How does a binder grip a surface where exposed aromatic rings and glycine-containing loops lie beside acidic side chains and polar backbone groups? It has to cover the greasy parts without leaving buried polar atoms short of hydrogen bonds. That is the problem posed by this site on a Knr4/Smi1-like domain-containing protein from the Rhizobium/Agrobacterium group, and the binder here is a nanobody. All structures and binding outcomes are computed predictions, untested by experiment.

Target sequence: MLGRLRHGYQLPGASLSEIEACEASISIILPEDYKAFLRISNGFNDEVGQGYLVLWSVAELAKADGYELFEFQVDRFLIGSNGGPTAYGIIGGSYISIPFVFAGAWSDEVRVLGRTFDEFTRAVEAGEGS

Starting nanobody: DVQLQESGGGLVQAGGSLRLSCAASGSPLSNYVVGWWRQAPGKEREFVARIFRSGSTYLADSVKGRFTISIDSAENTLALQMNRLKPEDTAVYYCFAERYGLYWGQGTQVTVSS

A model of the two together, with the target as the first chain:
């Protein structure tokens, strides 16, 4: 359990079947380190050091594909936000930030924050991607 | 889940003031990061302001010093006080709430005439 996130754990972890249902619904396989987090906490919403981190629950992540904010694909999808103008997502197995806009394009203004969940949350803690 | 409904939009002359309200039902706003976005004709939706669950606020640079965001917990409403309005503030203003998902209102039109 990452210490930088401990105070923000608000939900029990998602079951394996709930995670698999989400993956099936959006036709995406989530990274193993992200699924490990979801088994501990099915979402997150709190300040993290210099930043703010919202991670959507598996049920809400499945709904986010239906919001058409960005077109989710096998290798690119959103997982949350900074509670404001920045969305967080995954592209090609890397954790990224992108401007949070309606009908956004994946090709513009992507910033890589880390290749692992630990690196990603450390970047958020440092205020990167705000 | 939370349902959001904005009100208070309208026509105002430059230099004037308006107060927008966002009524929430289904869940207390104190459980969410809440705020306002706006969309001018032909432009992408732009962040305006937010309140974290801790009560701390953040406003976009374009509105700092002119807009104030607040929550009335007793009425479960989010407010945006807009002062010294400029024609550039003309937009549809959307209330949002975010916890482990996103919830948007339908929007309210603000028009600032020169």
């Amino acid at each position: 359990m990452l210490g930088r996130l401990r105070h923000g754990y608000q939900l029990p972890g998602a079951s394996l079947s709930e995670i698999e249902a989400c993956e099936a619904s959006i036709s995406i396989i989530l990274p193993e380190d992200y699924k490990a987090f979801l088994r501990i906490s099915n979402g997150f919403n709190d300040e993290v050091g210099q930043g703010y981190l919202v991670l959507w629950s598996v049920a809400e992540l499945a709904k986010a594909d239906g919001y058409e904010l960005f077109e989710f694909q096998v290798d690119r999808f959103l997982i949350g936000s900074n509670g404001g103008p920045t969305a967080y997502g995954i592209i090609g197995g890397s954790y990224i930030s992108i401007p949070f806009v309606f009908a956004g394009a994946w090709s513009d203004e992507v910033r890589v924050l880390g290749r692992t969940f630990d690196e990603f949350t450390r970047a958020v803690e440092a205020g990167e991607g705000s | 889940d939370v349902q959001l409904q904005e009100s208070g939009g309208g026509l105002v002359q430059a230099g004037g003031s308006l107060r927008l309200s966002c009524a929430a039902s289904g869940s207390p706003l104190s459980n969410y990061v809440v705020g306002w976005w706006r969309q001018a004709p032909g432009k992408e939706r732009e962040f305006v302001a937010r309140i974290f669950r801790s009560g701390s606020t953040y406003l976009a640079d374009s509105v700092k010093g002119r807009f104030t965001i607040s929550i009335d917990s007793a009425e479960n409403t989010l407010a945006l006080q807009m002062n010294r309005l400029k024609p550039e503030d003309t937009a549809v203003y959307y209330c949002f709430a975010e916890r482990y998902g996103l919830y948007w209102g339908q929007g309210t039109q603000v028009t600032v005439s020169s």

Numbering runs sequentially along each chain, not by an antibody scheme. Edits are always in the binder, and each trial is compared with the baseline, the best design so far.

Q: Is L102D/Y103N predicted to outperform the baseline at binding?

A: No, it underperforms badly. In CDR3, Leu102 rests against target Trp56, Tyr67 and Phe100, while Tyr103 hydrogen-bonds to target Glu60. The replacements lose these contacts. Aspartate probably suits the aromatic patch poorly, though either edit could contribute.

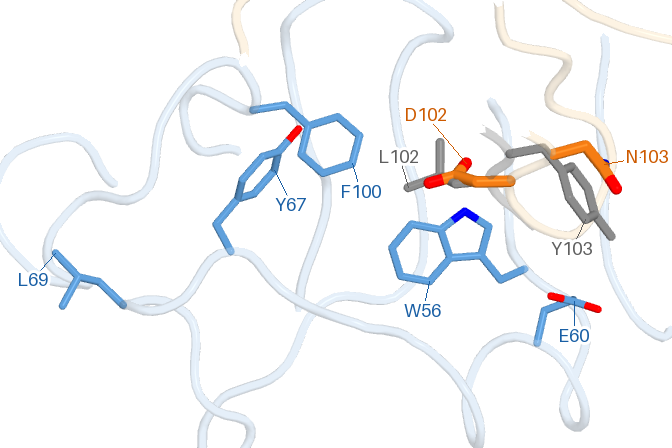
L102D/Y103N near target Trp56, Glu60, Tyr67 and Phe100, with old side chains gray, new ones orange and target residues blue. Each close-up shows one of several predicted models, with close polar atoms joined by dashes; some don't hold up in repeat predictions, and the text doesn't count them.

Q: Is E98L/R99N a stronger or weaker predicted binder than the baseline?

A: Much weaker. Both original CDR3 residues form backbone hydrogen bonds to target Asn45, and binder Glu98 also bonds to target Trp56 and Ser81. A leucine side chain cannot accept hydrogen bonds, a plausible cost, but the variant cannot be placed reliably.

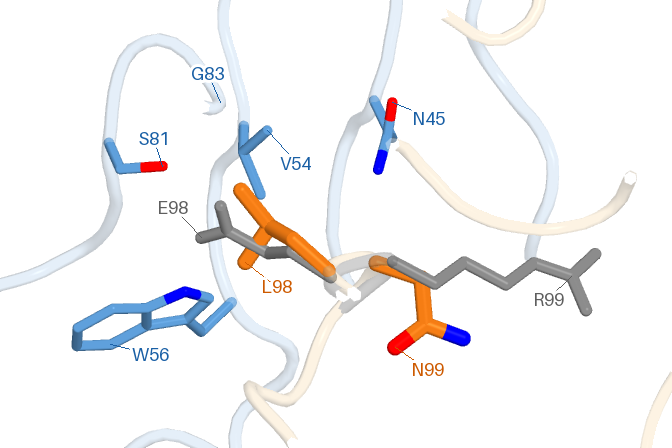
E98L/R99N overlaid on the baseline pose, near target Asn45, Trp56 and Ser81.

Q: How does predicted affinity change with F96T/Y100K?

A: It falls steeply. CDR3's Tyr100 lies against target Leu11, Gly43, Phe44 and Asn45. Lysine keeps only the Leu11 contact and a backbone hydrogen bond to target Ser57. Binder Phe96 hardly reaches the target, but replacing it could disturb the loop.

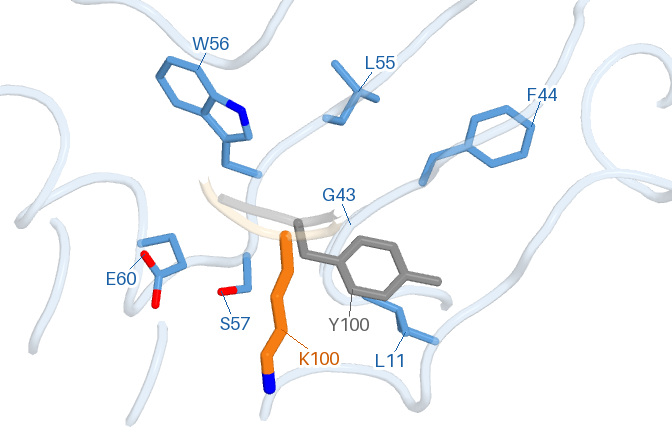
Y100K beside target Leu11, Gly43, Phe44 and Ser57.

Q: Can V33W/L102F out-bind the baseline in the prediction?

A: No, it falls far short. Val33 in CDR1 fits against target Tyr52 and Gly83, and binder Leu102 meets the aromatic patch. Both replacements are larger, so crowding is possible, but there is no dependable structure to confirm it.

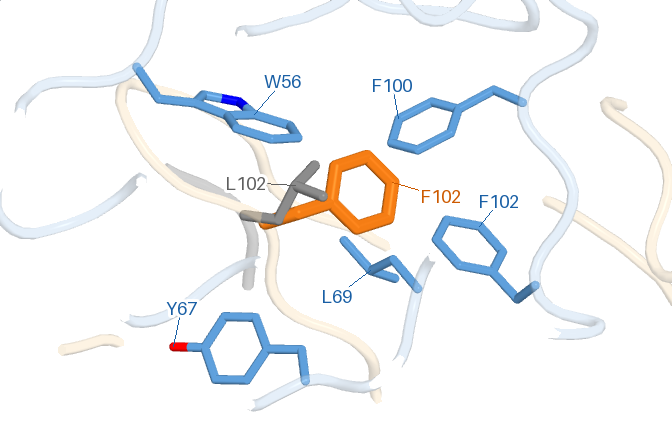
L102F near target Trp56, Tyr67 and Phe100.

Q: Would you expect F52V/Y100R to help the binder engage the target?

A: No, predicted engagement is about unchanged, and the baseline stays. Valine in CDR2 still contacts target Tyr52. Binder Arg100 keeps target Leu11 and the Ser57 backbone bond, adding packing against Ser57 while losing Gly43, Phe44 and Asn45. New contacts elsewhere, including binder Arg99 against target Tyr9, may compensate.

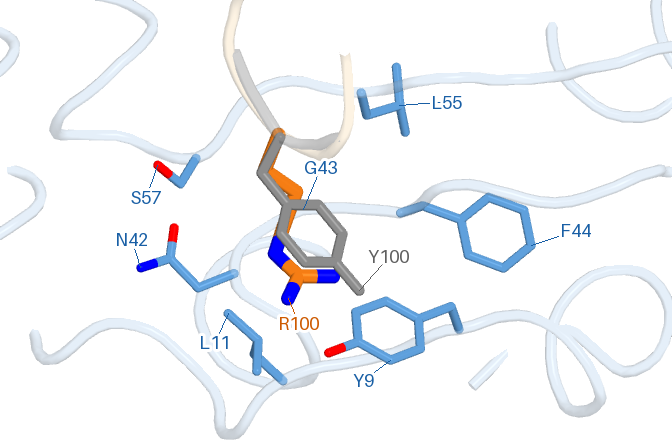
Y100R beside target Tyr9, Leu11 and Ser57.

Q: In which direction does V33I/F52L push predicted binding?

A: Upward, and this becomes the baseline. Both positions still touch target Tyr52, and Ile33 retains target Gly83. Binder Arg53 gains a hydrogen bond to target Asn45, while binder Arg50 and Glu98 each lose a bond. The contacts do not clearly explain the gain, but the two aliphatic side chains may fit the tyrosine ring better together.

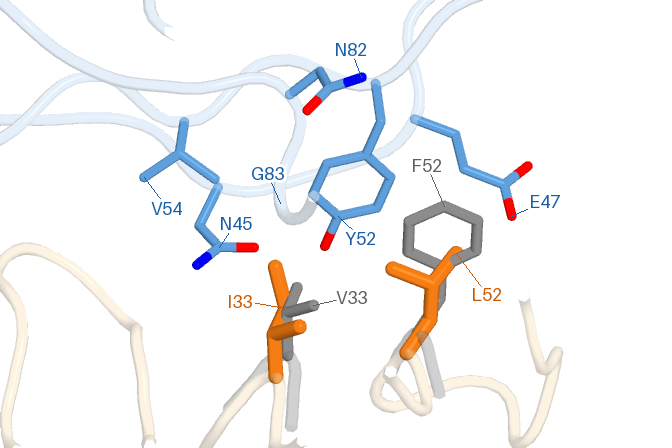
V33I/F52L around target Tyr52, with Asn45 and Gly83 nearby.

Q: Does I33T/L52K outperform the baseline in modelled binding?

A: No, it does far worse. The hydrophobic pair on target Tyr52 becomes one polar and one charged residue, and no trustworthy binding arrangement emerges. That ring probably prefers nonpolar neighbours.

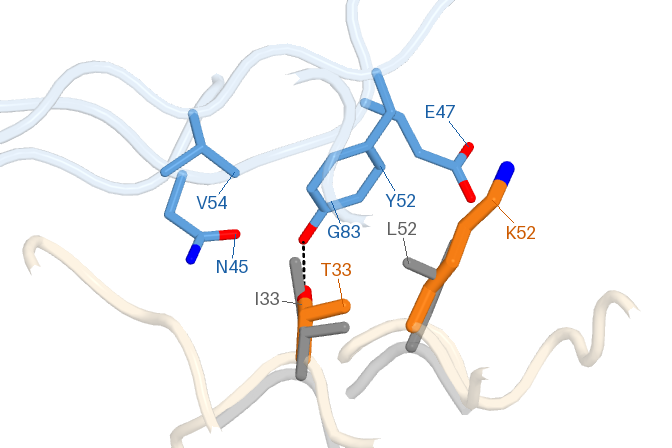
I33T/L52K near target Glu47, Tyr52 and Gly83.

Q: Is L52F/L102G expected to bind more strongly or more weakly than the baseline?

A: Far more weakly. The restored phenylalanine still meets target Tyr52, but glycine has no side chain to replace leucine against target Trp56 and Phe100. Lost packing and a looser CDR3 are plausible causes, although the reversal at binder position 52 may also cost something.

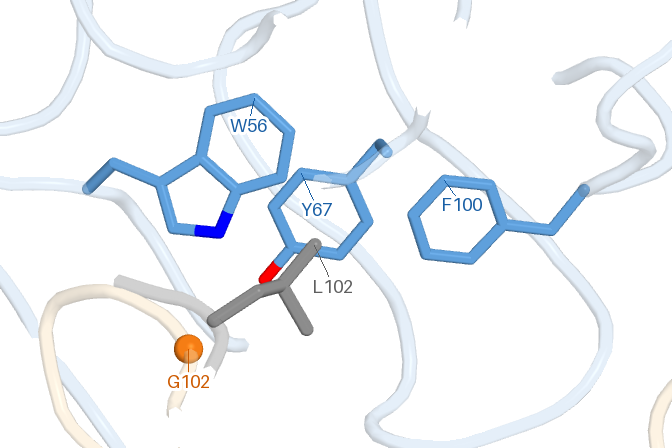
L102G opposite target Trp56, Tyr67 and Phe100.

Q: What happens to predicted affinity with R53I/Y100K?

A: It drops sharply. Arg53 in CDR2 hydrogen-bonds to target Asn45, which an isoleucine side chain cannot do. The second edit removes the ring lying against target Leu11 and Phe44. Either could matter, and the variant's own contacts are uncertain.

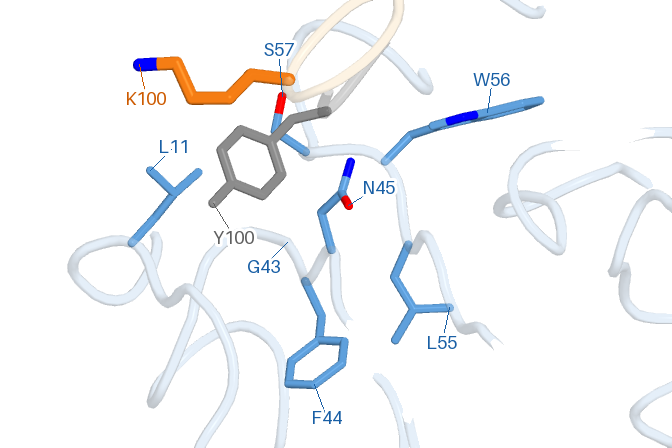
Y100K overlaid on the baseline pose, near target Leu11, Phe44 and Ser57.

Q: Can I33L/Y100R out-bind the baseline, as modelled?

A: No, it trails by a wide margin. Leucine changes the branching next to target Tyr52, arginine replaces the ring near target Leu11, and the complex has no reliable geometry. Y100R was tolerated alongside F52V, so either Leu33 fits poorly or arginine's effect depends on the other residues present.

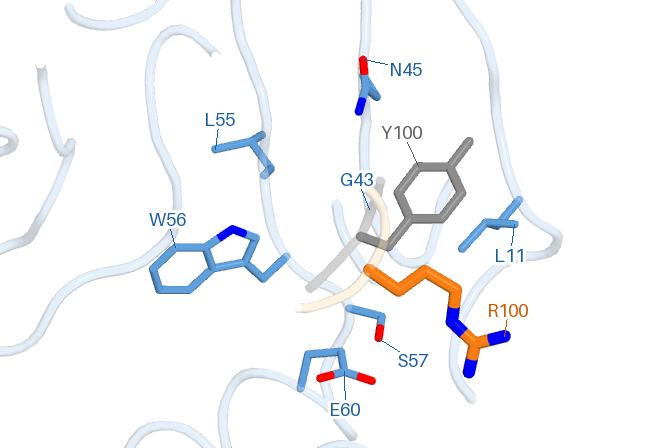
Y100R overlaid on the baseline pose, near target Leu11, Gly43 and Ser57.

Q: Should R53N/G101P be expected to help engagement?

A: No, it should hinder it severely. Asparagine may be too short to reproduce arginine's bonds to target Asn45. Binder Gly101 only grazes target Trp56 and Glu60, but proline would restrict the CDR3 backbone. Without a credible pose, both explanations remain tentative.

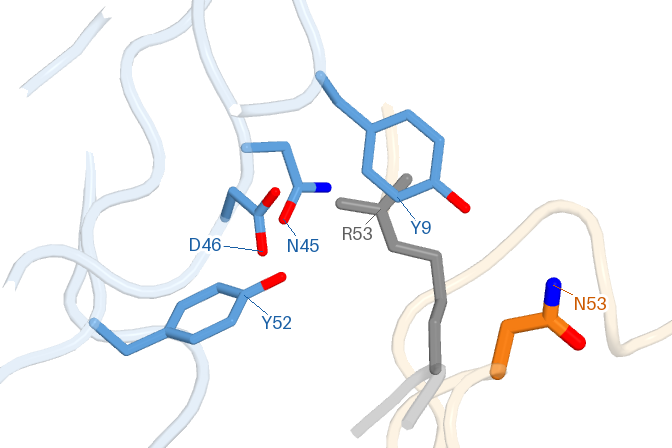
R53N near target Tyr9, Asn45 and Asp46.

Q: Which way does S54K/G101I move predicted binding?

A: Steeply downward. The original residues make little contact, whereas Lys54 in CDR2 forms a salt bridge with target Asp46 and Ile101 leans on target Glu60. Meanwhile, binder Arg53 loses a hydrogen bond to target Asn45, and binder Tyr103 loses its bond to Glu60. Added contacts do not guarantee improvement, and CDR3 may need glycine's flexibility.

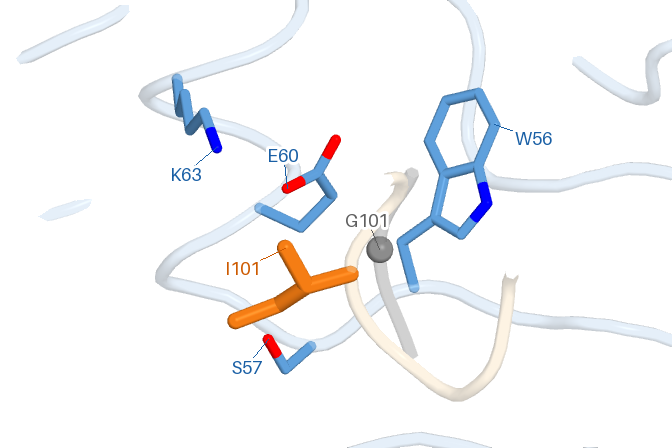
G101I beside target Trp56, Ser57 and Glu60.

Q: Is L52F/L102N predicted to bind better than the baseline?

A: No, much worse. Binder position 52 keeps its contact with target Tyr52, but Asn102 merely brushes the patch where leucine packed against target Trp56 and Phe100. Asparagine is close to leucine in size, which suggests that nonpolar character matters, though L52F again complicates the comparison.

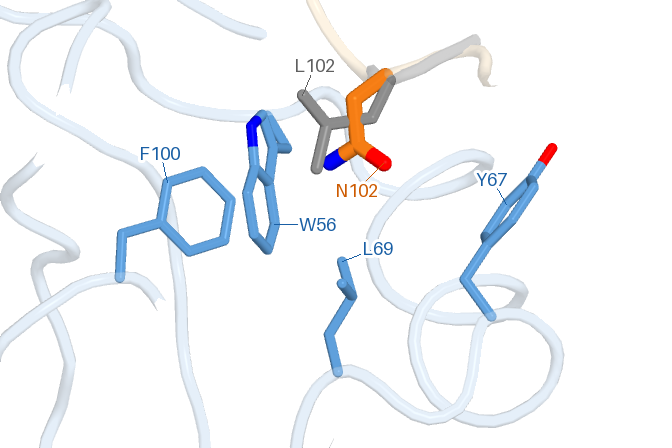
L102N facing target Trp56, Tyr67 and Phe100.

Q: Does Y100F/Y103T make a stronger or weaker predicted binder than the baseline?

A: Stronger, and both edits are carried forward. Without the hydroxyl, binder Phe100 keeps tyrosine's contacts and adds target Tyr9 and Gln10. Binder Arg99 also reaches Tyr9, and binder Arg53 gains a salt bridge to target Asp46. Thr103 gives up the bond to target Glu60, which appears dispensable here. Better seating of the ring is plausible, but neither edit is tested alone.

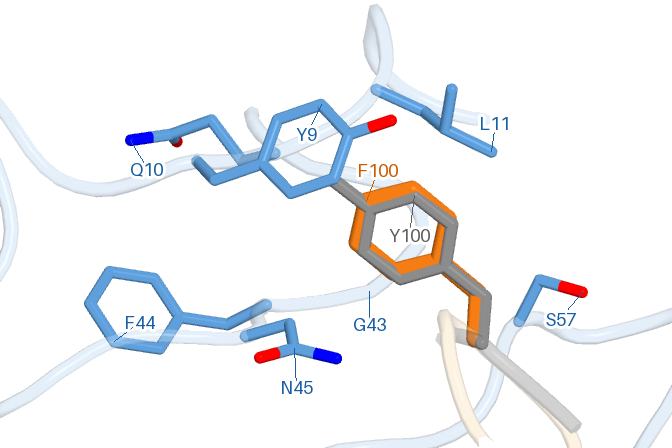
Y100F among target Tyr9, Gln10, Leu11 and Phe44.

Q: How does G101Y/L102R change predicted affinity?

A: It falls. Tyr101 now presses against target Glu60. Arg102 retains target Phe100, adds Tyr67, and hydrogen-bonds to Ser81 and the Gly84 backbone. These richer contacts do not explain the decline, which might reflect burying a charge or losing glycine.

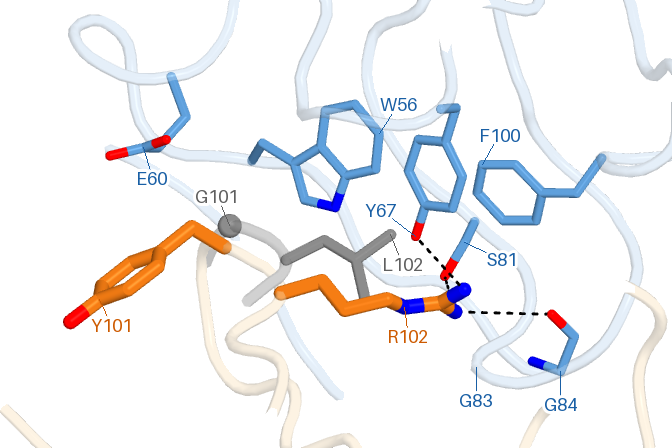
G101Y/L102R near target Glu60, Tyr67, Ser81 and Phe100.

Q: Can L52M/F100M beat the baseline at predicted binding?

A: No, it falls well short. Met52 still touches target Tyr52, and Met100 keeps the ring's contacts except target Asn45. So small a difference hardly explains so large a drop. Flexible methionines may cost more to hold in place.

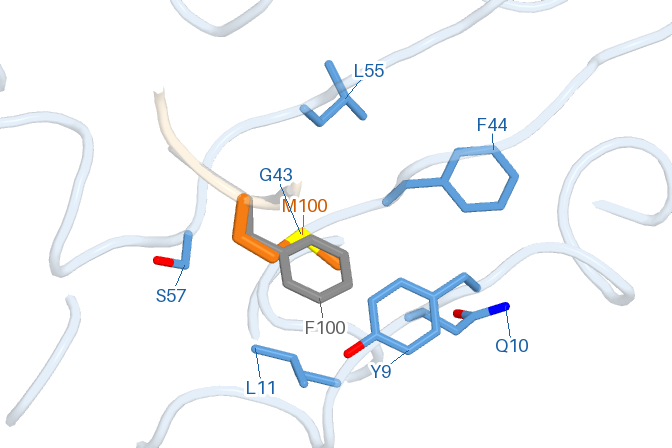
F100M among target Tyr9, Gln10, Leu11 and Phe44.

The best design overall carries V33I/F52L/Y100F/Y103T. It has a confidently modelled interface and is predicted to bind far better than the starting nanobody.

Final sequence: DVQLQESGGGLVQAGGSLRLSCAASGSPLSNYIVGWWRQAPGKEREFVARILRSGSTYLADSVKGRFTISIDSAENTLALQMNRLKPEDTAVYYCFAERFGLTWGQGTQVTVSS

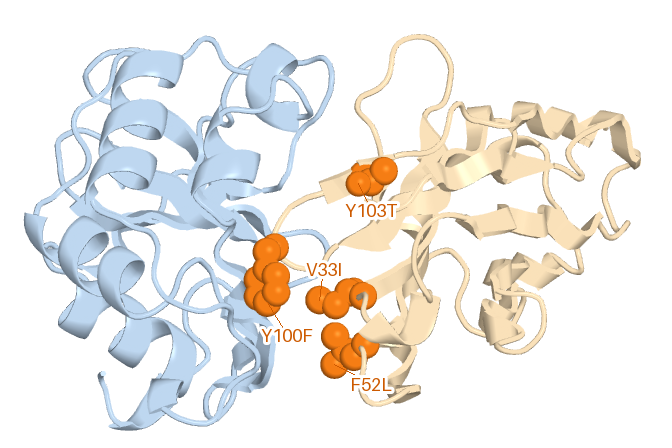
The final complex, with the target pale blue, the binder pale orange and side chains that differ from the start as orange spheres.

The predictions favor well-fitted nonpolar side chains in three places. Binder positions 33 and 52 do best as isoleucine and leucine against target Tyr52. Position 100 does best as phenylalanine, spanning target Tyr9 to Leu11 and Gly43 to Asn45 while its backbone bonds to Ser57, although arginine is tolerated in one combination. Position 102 favors leucine beside target Phe100, and every variant replacing it fares worse.

Around these, the favored designs keep binder Glu98 bonded to target Trp56 and Ser81, and binder Arg53 and Arg99 at target Asn45, with Arg53 also pairing with Asp46. Framework residues Trp37, Arg45, Phe47 and Trp104, never edited, cover the target's loops around Pro85 and Phe102.

The predictions argue against making the 33/52 pair polar, putting a tiny, polar or charged residue at 102, replacing binder Gly101, or adding salt bridges and hydrogen bonds at the expense of fit. Because the edits come in pairs, each preference for a single position remains an inference.